The target is a putative ribosomal protein L11 methyltransferase from Streptomyces.

Target sequence: MTRENMRRYAVDRESDFSLLGKEWTVLPGVYPSGSFSSTEFFARQDIYPKPGGTFLEIGCGAGVIAVTAATSGCGAVTATDINPEAVRNTEINAHRHGVAGKVSVRHGDLFDPLEADAEFDAVFWNSNGVEMPGDYRHRSTYERAFFDPGYKSHRHYIEHGLRHVSAGGRLFLGFSGHGNAALLHDFAERAGVTLVERARSGGATRVYRHPHLLLELVRA

Starting minibinder sequence: MTDREAFDLLVDAMIGKDTEEEGEEILEATEELLEEKERKGEDGQKGVPIIYSLYYQLKEMLENMR

Modelled complex:
């Protein structure tokens, strides 16, 4: 192959992708959900509240899971992302799929854009972030979708996530089999949280036997 | 290739600074590094698990683009 045949990995213009039997918009500078199989896997899992319930997605990206929650019977969906382009992208897809009236998208880090006492019947984050050295400095907000220095965001989610879950509600984390599970479990132990595996991808991923894991966070 | 060089190359590749061909070359060089670490029992050394994680995520990214 010659250099002239190479193309860039990053989304460099607005485009469409197909997933879950629907067409989705992806904007430049937004995590390329169509390039990773985890979004489809997690979207199909038991992560949604009972019909009419409330759902929070952390790190919504192009909005596939947030919009799927809204079309699947949630009464209200809130989605957050540190990347303002992801906020706009999720709004576009919520409009495109007729659920803009159910989906509130907020710019901010993890739970920061929420009221301190906000609660949801189900909460989900597909983390995807690679553990980086604690002193790694992101060069753009786009990098935050890829890199989590010191697993600081994972730690925060584990330590504070249950405060945003209603009585009888559930808190979920999508996690890569490539990730530092030992560190994750250490954070959970220190926070009085148990990580319970609820599902894993079938091992036949294109990513060579490293499954995607659906973890539920429960009070120990 | 050193662990630091692999880390720096993988970081740049993950954010899309490279072409597909350049990314594949980075994966190949990283595979050689990681295989050597395994042969020497050094695959658990500080920093090496991060290189594994970057390697596998880049590999997934490239395969989904095909």
């Amino acid at each position: 192959m010659t250099r002239e045949n190479m193309r860039r990995y990053a989304v460099d213009r607005e485009s469409d992708f197909s997933l879950l039997g629907k067409e989705w918009t992806v904007l430049p500078g937004v995590y390329p959900s169509g390039s990773f199989s985890s979004t489809e896997f997690f979207a199909r899992q038991d992560i949604y509240p009972k019909p009419g319930g409330t759902f929070l997605e952390i790190g919504c990206g192009a909005g596939v899971i947030a919009v799927t929650a809204a079309t699947s019977g949630c009464g209200a969906v809130t989605a957050t992302d540190i990347n303002p382009e992801a906020v706009r992208n999720t709004e576009i897809n919520a409009h495109r799929h007729g659920v803009a009236g159910k989906v509130s998208v907020r710019h901010g880090d993890l739970f920061d854009p929420l009221e301190a006492d906000a609660e949801f019947d189900a909460v989900f984050w597909n983390s995807n972030g690679v553990e980086m050295p604690g002193d790694y400095r992101h060069r753009s907000t786009y990098e935050r979708a890829f890199f989590d220095p010191g697993y600081k965001s994972h730690r925060h989610y584990i330590e504070h996530g249950l405060r945003h879950v209603s009585a009888g509600g559930r808190l979920f984390l999508g996690f890569s089999g490539h990730g530092n599970a030992a560190l994750l479990h250490d954070f959970a132990e220190r926070a009085g949280v148990t990580l319970v595996e609820r599902a894993r991808s079938g091992g036949a991923t294109r990513v060579y036997r490293h499954p995607h894991l659906l973890l539920e966070l429960v009070r120990a | 290739m050193t662990d630091r060089e692999a880390f720096d190359l993988l970081v740049d590749a993950m954010i899309g600074k490279d072409t597909e061909e350049e990314g594949e070359e980075i994966l190949e060089a990283t595979e050689e590094l990681l295989e050597e670490k395994e042969r020497k029992g050094e695959d658990g050394q500080k920093g090496v698990p991060i290189i594994y994680s970057l390697y596998y995520q880049l590999k997934e990214m490239l395969e989904n683009m095909r």

All structures and binding effects described here were computed, and none were measured.

## Variant 1: Val11Lys and Glu20Asp

Swapping Val11Lys in the binder's first helix together with Glu20Asp in its second was predicted to impair binding, so the starting design remained the baseline. Val11 had rested against target Phe147, whereas lysine lay against target Met132. Asp20 lost the backbone hydrogen bond to target Arg7, and binder Asp12 lost its salt bridge to target Arg139. A charge in a hydrophobic patch is a plausible cost, but either swap could have been responsible.

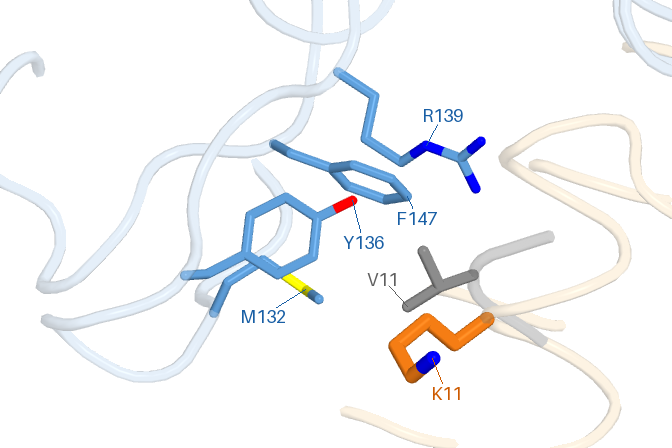
Val11Lys near target Met132, Tyr136, Arg139 and Phe147, with the old side chain gray, the new one orange and target residues blue. Here and below, any dashes link polar atoms that lie close in one sampled model; the text goes by what most predictions agree on, which may be fewer bonds.

## Variant 2: Val11Leu and Glu60His

With Val11Leu and the third-helix swap Glu60His, the design was far less likely to bind, by the model. The original residues had touched target Phe147 and Val207, respectively. The variant could not be placed reliably on the target, leaving the cause unresolved.

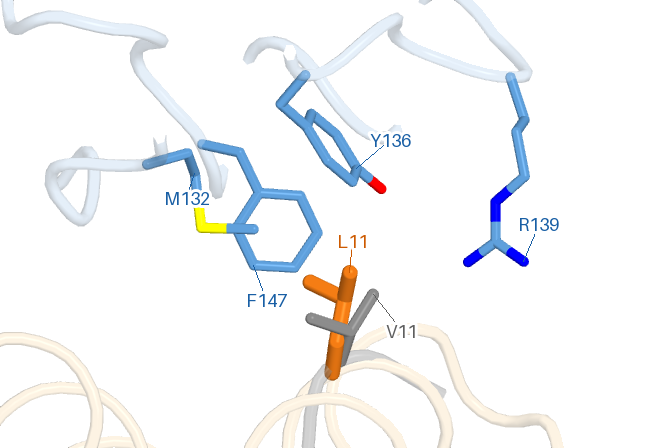
Val11Leu, overlaid on the baseline's pose, near target Met132 and Phe147.

## Variant 3: Leu58Phe

Leu58Phe, in the third helix, left predicted binding about the same and was not kept. Leucine had leaned on target Tyr9, while phenylalanine found no consistent partner. New contacts elsewhere, including a salt bridge from binder Glu38 to target Arg209, may have compensated.

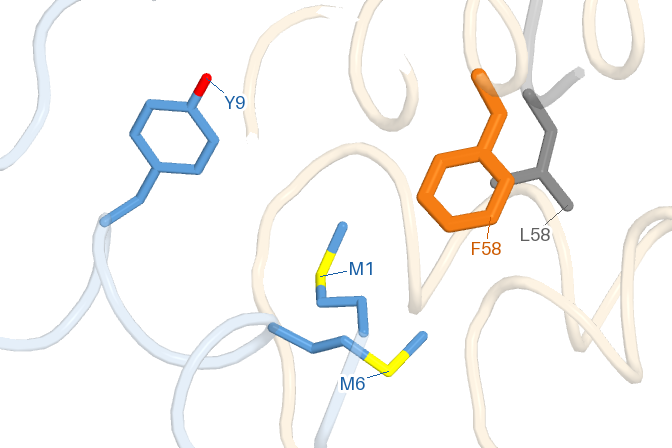
Leu58Phe beside target Met1, Met6 and Tyr9.

## Variant 4: Thr19Gly

The loop swap Thr19Gly made little difference to predicted binding, and the baseline stood. Threonine had contacted target Met6 and formed a backbone hydrogen bond to target Tyr9. Glycine only grazed target Arg7 and Tyr9, suggesting that the original contacts contributed little.

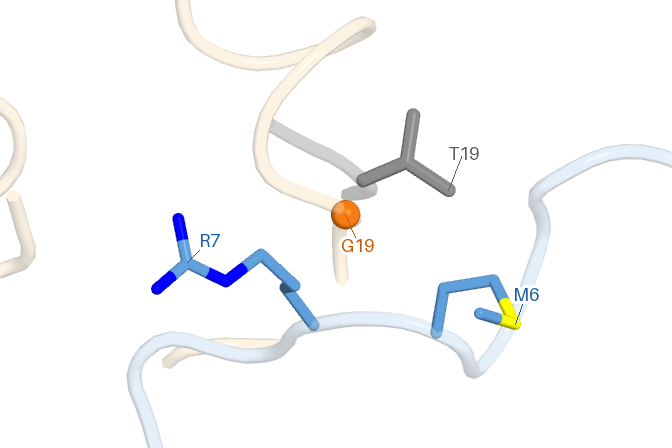
Thr19Gly beside target Met6 and Arg7.

## Variant 5: Glu20Leu

By the model, Glu20Leu was about as likely to bind as the baseline, and it was set aside. Glutamate's backbone hydrogen bond with target Arg7 and its packing against Tyr9 gave way to glancing contacts. Those interactions, too, appeared dispensable.

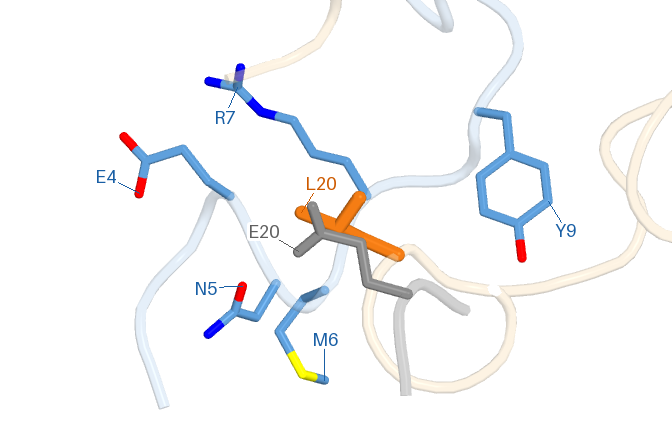
Glu20Leu near target Asn5, Arg7 and Tyr9.

## Variant 6: Phe7Ala

Phe7Ala, in the first helix, was predicted to impair binding and was dropped. The aromatic ring had covered target Met132, Pro133 and Tyr136, whereas alanine made no lasting contact. A methyl group was probably too short to reach this largely nonpolar surface, and contacts gained elsewhere did not make up the loss.

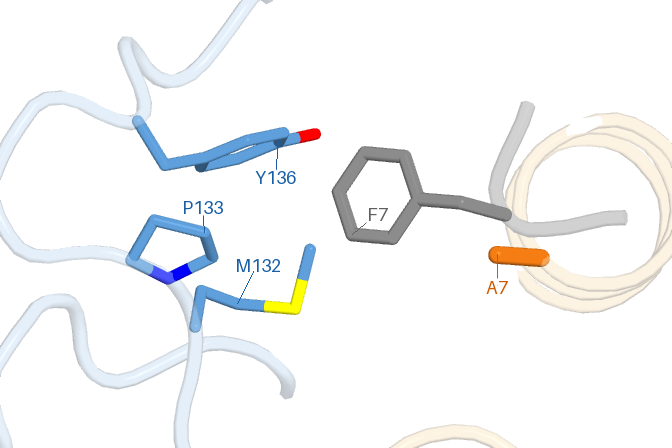
Phe7Ala facing target Met132, Pro133 and Tyr136.

## Variant 7: Val11Ile

The model rated Val11Ile less likely to bind, so valine stayed. Isoleucine retained target Phe147 and also reached Met132, but binder Phe7 lost contact with target Pro133. The extra carbon may have disturbed neighboring packing. A tight space would fit all three larger residues tried here, although only isoleucine was tested alone.

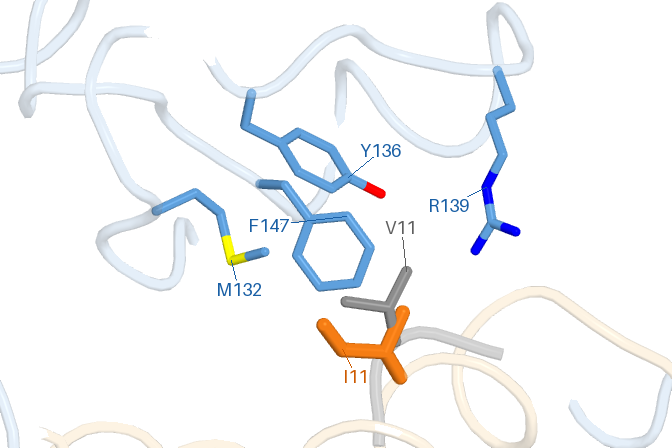
Val11Ile among target Met132, Tyr136, Arg139 and Phe147.

## Variant 8: Met14Trp

Met14Trp, in the first helix, was predicted to impair binding severely and was rejected. Flexible methionine had fitted against target Phe146 and Phe147. With tryptophan, no dependable arrangement of the complex emerged; its rigid double ring was perhaps too bulky for the site.

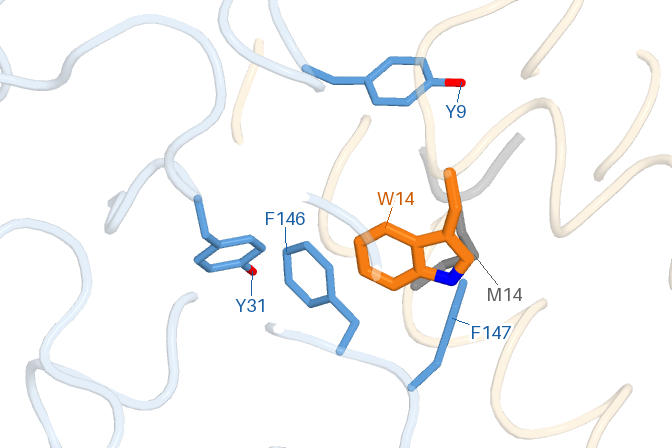
Met14Trp near target Tyr9, Tyr31, Phe146 and Phe147.

## Variant 9: Leu54Tyr

The third-helix swap Leu54Tyr made the design much less likely to bind, by the model, and was discarded. Leucine had nestled against target Val130 and Phe147. The variant's placement was uncertain, but a larger ring bearing a polar hydroxyl would plausibly fit poorly between these nonpolar side chains.

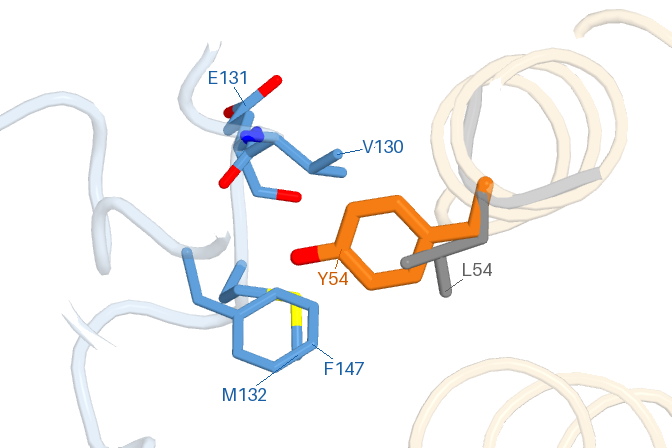
Leu54Tyr, overlaid on the baseline's pose, near target Val130, Met132 and Phe147.

## Variant 10: Gly47Met

Gly47Met, in the third helix, was predicted to improve binding and entered the baseline. Neither residue consistently touched the target, although binder Glu20 gained a salt bridge to target Arg7. Contacts at the swapped position therefore did not explain the gain. Methionine favors helices more than glycine does, so it may have steadied the binder's fold.

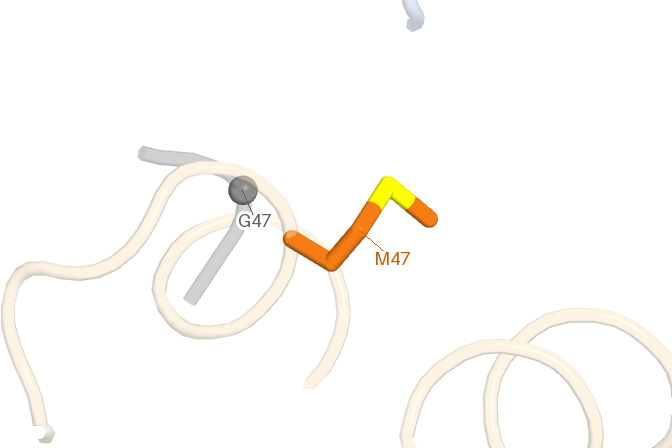
Gly47Met, with no target residue close enough to draw.

## Variant 11: Ile50Val

Predicted binding was essentially unchanged by Ile50Val in the third helix, and isoleucine was retained. It had spanned target Met132 and Pro133, while the shorter valine reached only Pro133. The position seemed to tolerate a small loss of hydrophobic surface.

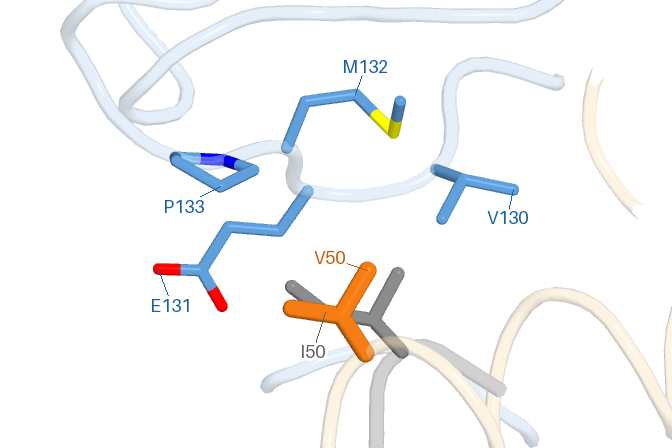
Ile50Val beside target Val130, Met132 and Pro133.

## Variant 12: Met14Ile and Asp18Tyr

Together, Met14Ile and the loop swap Asp18Tyr made the design more likely to bind, by the model, and both were carried forward. Ile14 preserved the contacts with target Phe146 and Phe147, while Tyr18, like the aspartate before it, only brushed the target. Binder Glu60 exchanged a hydrogen bond to target Ser37 for one to His212. Compact isoleucine may have suited the aromatic pair, but neither swap was tested alone.

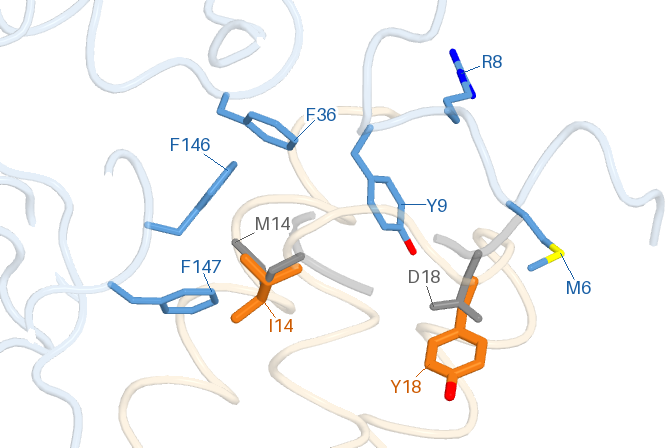
Met14Ile and Asp18Tyr with target Arg8, Tyr9, Phe146 and Phe147.

## Variant 13: Thr19Ile and Ser53Asp

Pairing Thr19Ile with Ser53Asp in the third helix was predicted to impair binding, and neither was kept. Ile19 held on to target Met6 and added Arg8. Asp53, however, lacked the hydrogen bond that serine had made to the backbone of target His178. Replacing a hydroxyl with a carboxylate, which cannot donate such a bond, may have been the cost, though the two swaps were not separated.

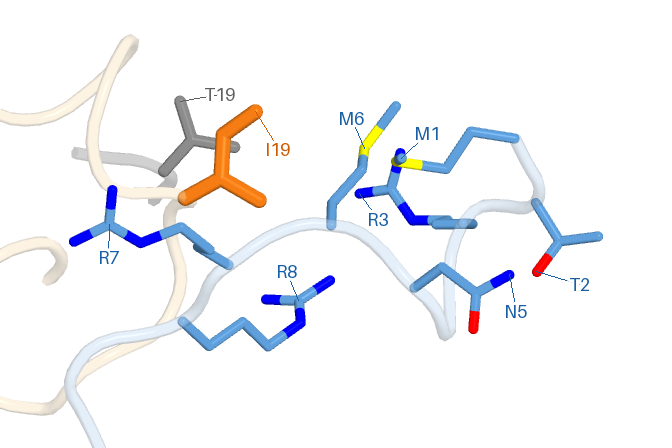
Thr19Ile near target Met6, Arg7 and Arg8.

## Variant 14: Asn64Ala

Asn64Ala, near the end of the third helix, had no clear effect on predicted binding and was not adopted. Alanine lay against target Phe36 just as asparagine had, so the amide appeared unnecessary for this contact.

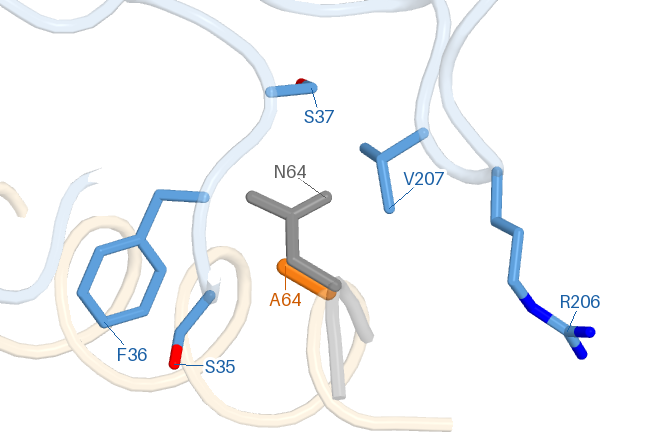
Asn64Ala beside target Ser35, Phe36 and Ser37.

## Variant 15: Tyr56Gln

The model found the third-helix variant Tyr56Gln about as likely to bind as the baseline, which kept its tyrosine. Glutamine maintained contact with target His178 and His210 but gave up Arg209. An aromatic ring did not seem essential on this polar surface.

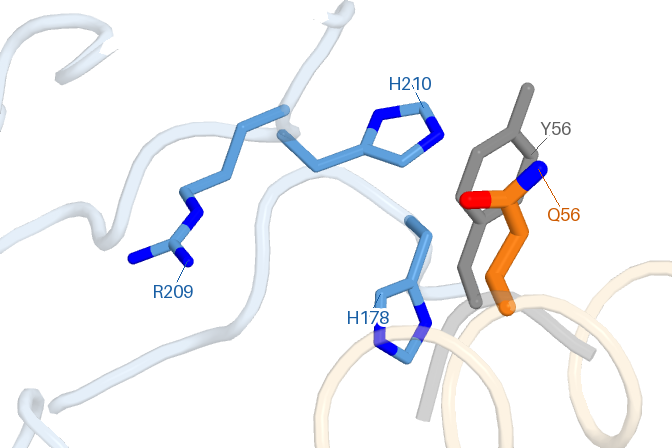
Tyr56Gln facing target His178, Arg209 and His210.

## Variant 16: Pro49Arg

Pro49Arg, in the third helix, was predicted to improve binding and joined the baseline. Proline had made no stable target contact, and arginine only skimmed target Asn180. Binder Ile50 regained target Met132 and binder Lys59 met target Tyr208, while some other contacts disappeared. Because proline lacks the backbone hydrogen used in helical hydrogen bonds, its removal may have mattered more than the new charge.

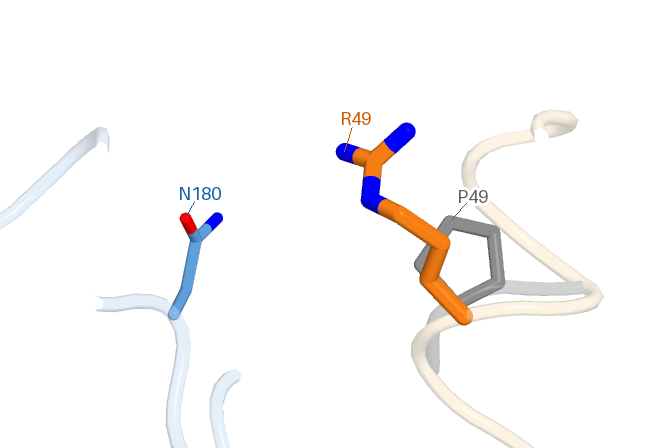
Pro49Arg near target Asn180.

## Variant 17: Asn64Ser

With Asn64Ser, predicted binding stayed roughly level, and the baseline was unchanged. Serine preserved the contact with target Phe36 and added a hydrogen bond to the backbone of target Ser35. Such a bond may yield little if it merely replaces one with water.

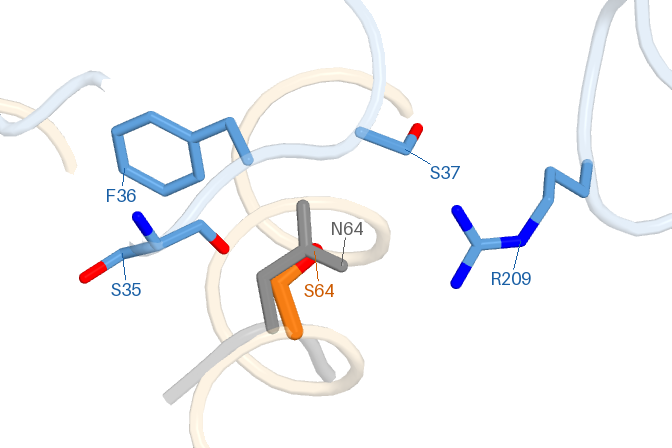
Asn64Ser beside target Ser35, Phe36 and Ser37.

## Variant 18: Ile15Tyr

Ile15Tyr, in the first helix, left the design far less likely to bind, by the model, and was rejected. Isoleucine had sat against target Tyr142 and Phe147, whereas tyrosine lay against the charged Arg139 and Glu143. Contacts also shifted along the third helix, where binder Met61 lost target Phe36. The ring probably could not occupy isoleucine's hydrophobic niche.

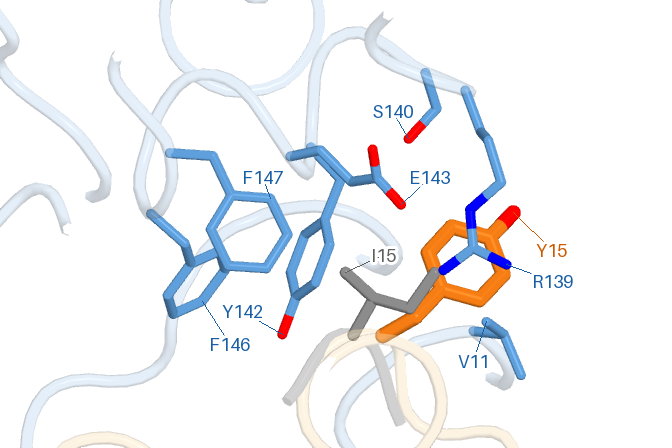
Ile15Tyr among target Arg139, Tyr142, Glu143 and Phe147.

## What the predictions favor

The best design was variant 16, which carried Met14Ile, Asp18Tyr, Gly47Met and Pro49Arg. By the model, it was far more likely to bind than the starting design, and its interface was predicted with confidence.

Final sequence: MTDREAFDLLVDAIIGKYTEEEGEEILEATEELLEEKERKGEDGQKMVRIIYSLYYQLKEMLENMR

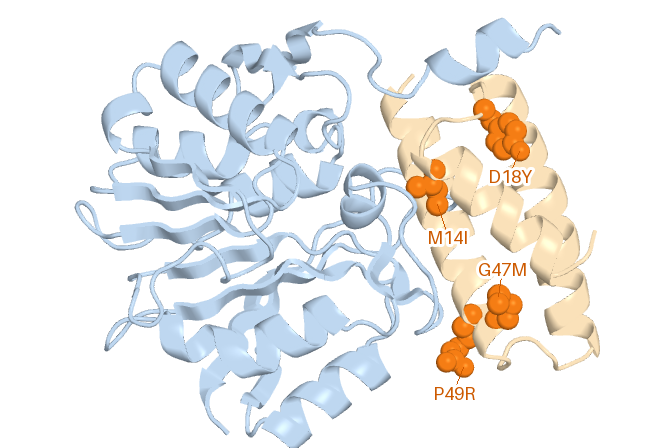
The final complex, with the target pale blue, the binder pale orange and side chains that differ from the start as orange spheres.

The predictions favor a closely fitted hydrophobic center. Binder Val11, Ile14, Ile15 and Leu54 surround target Phe147 with modest aliphatic side chains, while binder Phe7 supplies a ring to cover target Met132, Pro133 and Tyr136. Isoleucine or valine serves nearby at position 50. Supporting polar contacts run from binder Asp12 to target Arg139 and from binder Ser53 to the backbone of target His178, though neither was tested in isolation.

Binder positions 19, 20, 56, 58 and 64 tolerated the single swaps tried. At 47 and 49, the predictions favor helix-forming residues over glycine and proline, even with little target contact. They argue against shrinking Phe7 to alanine or enlarging Val11, and most strongly against bulky aromatic rings at 14, 15 and 54.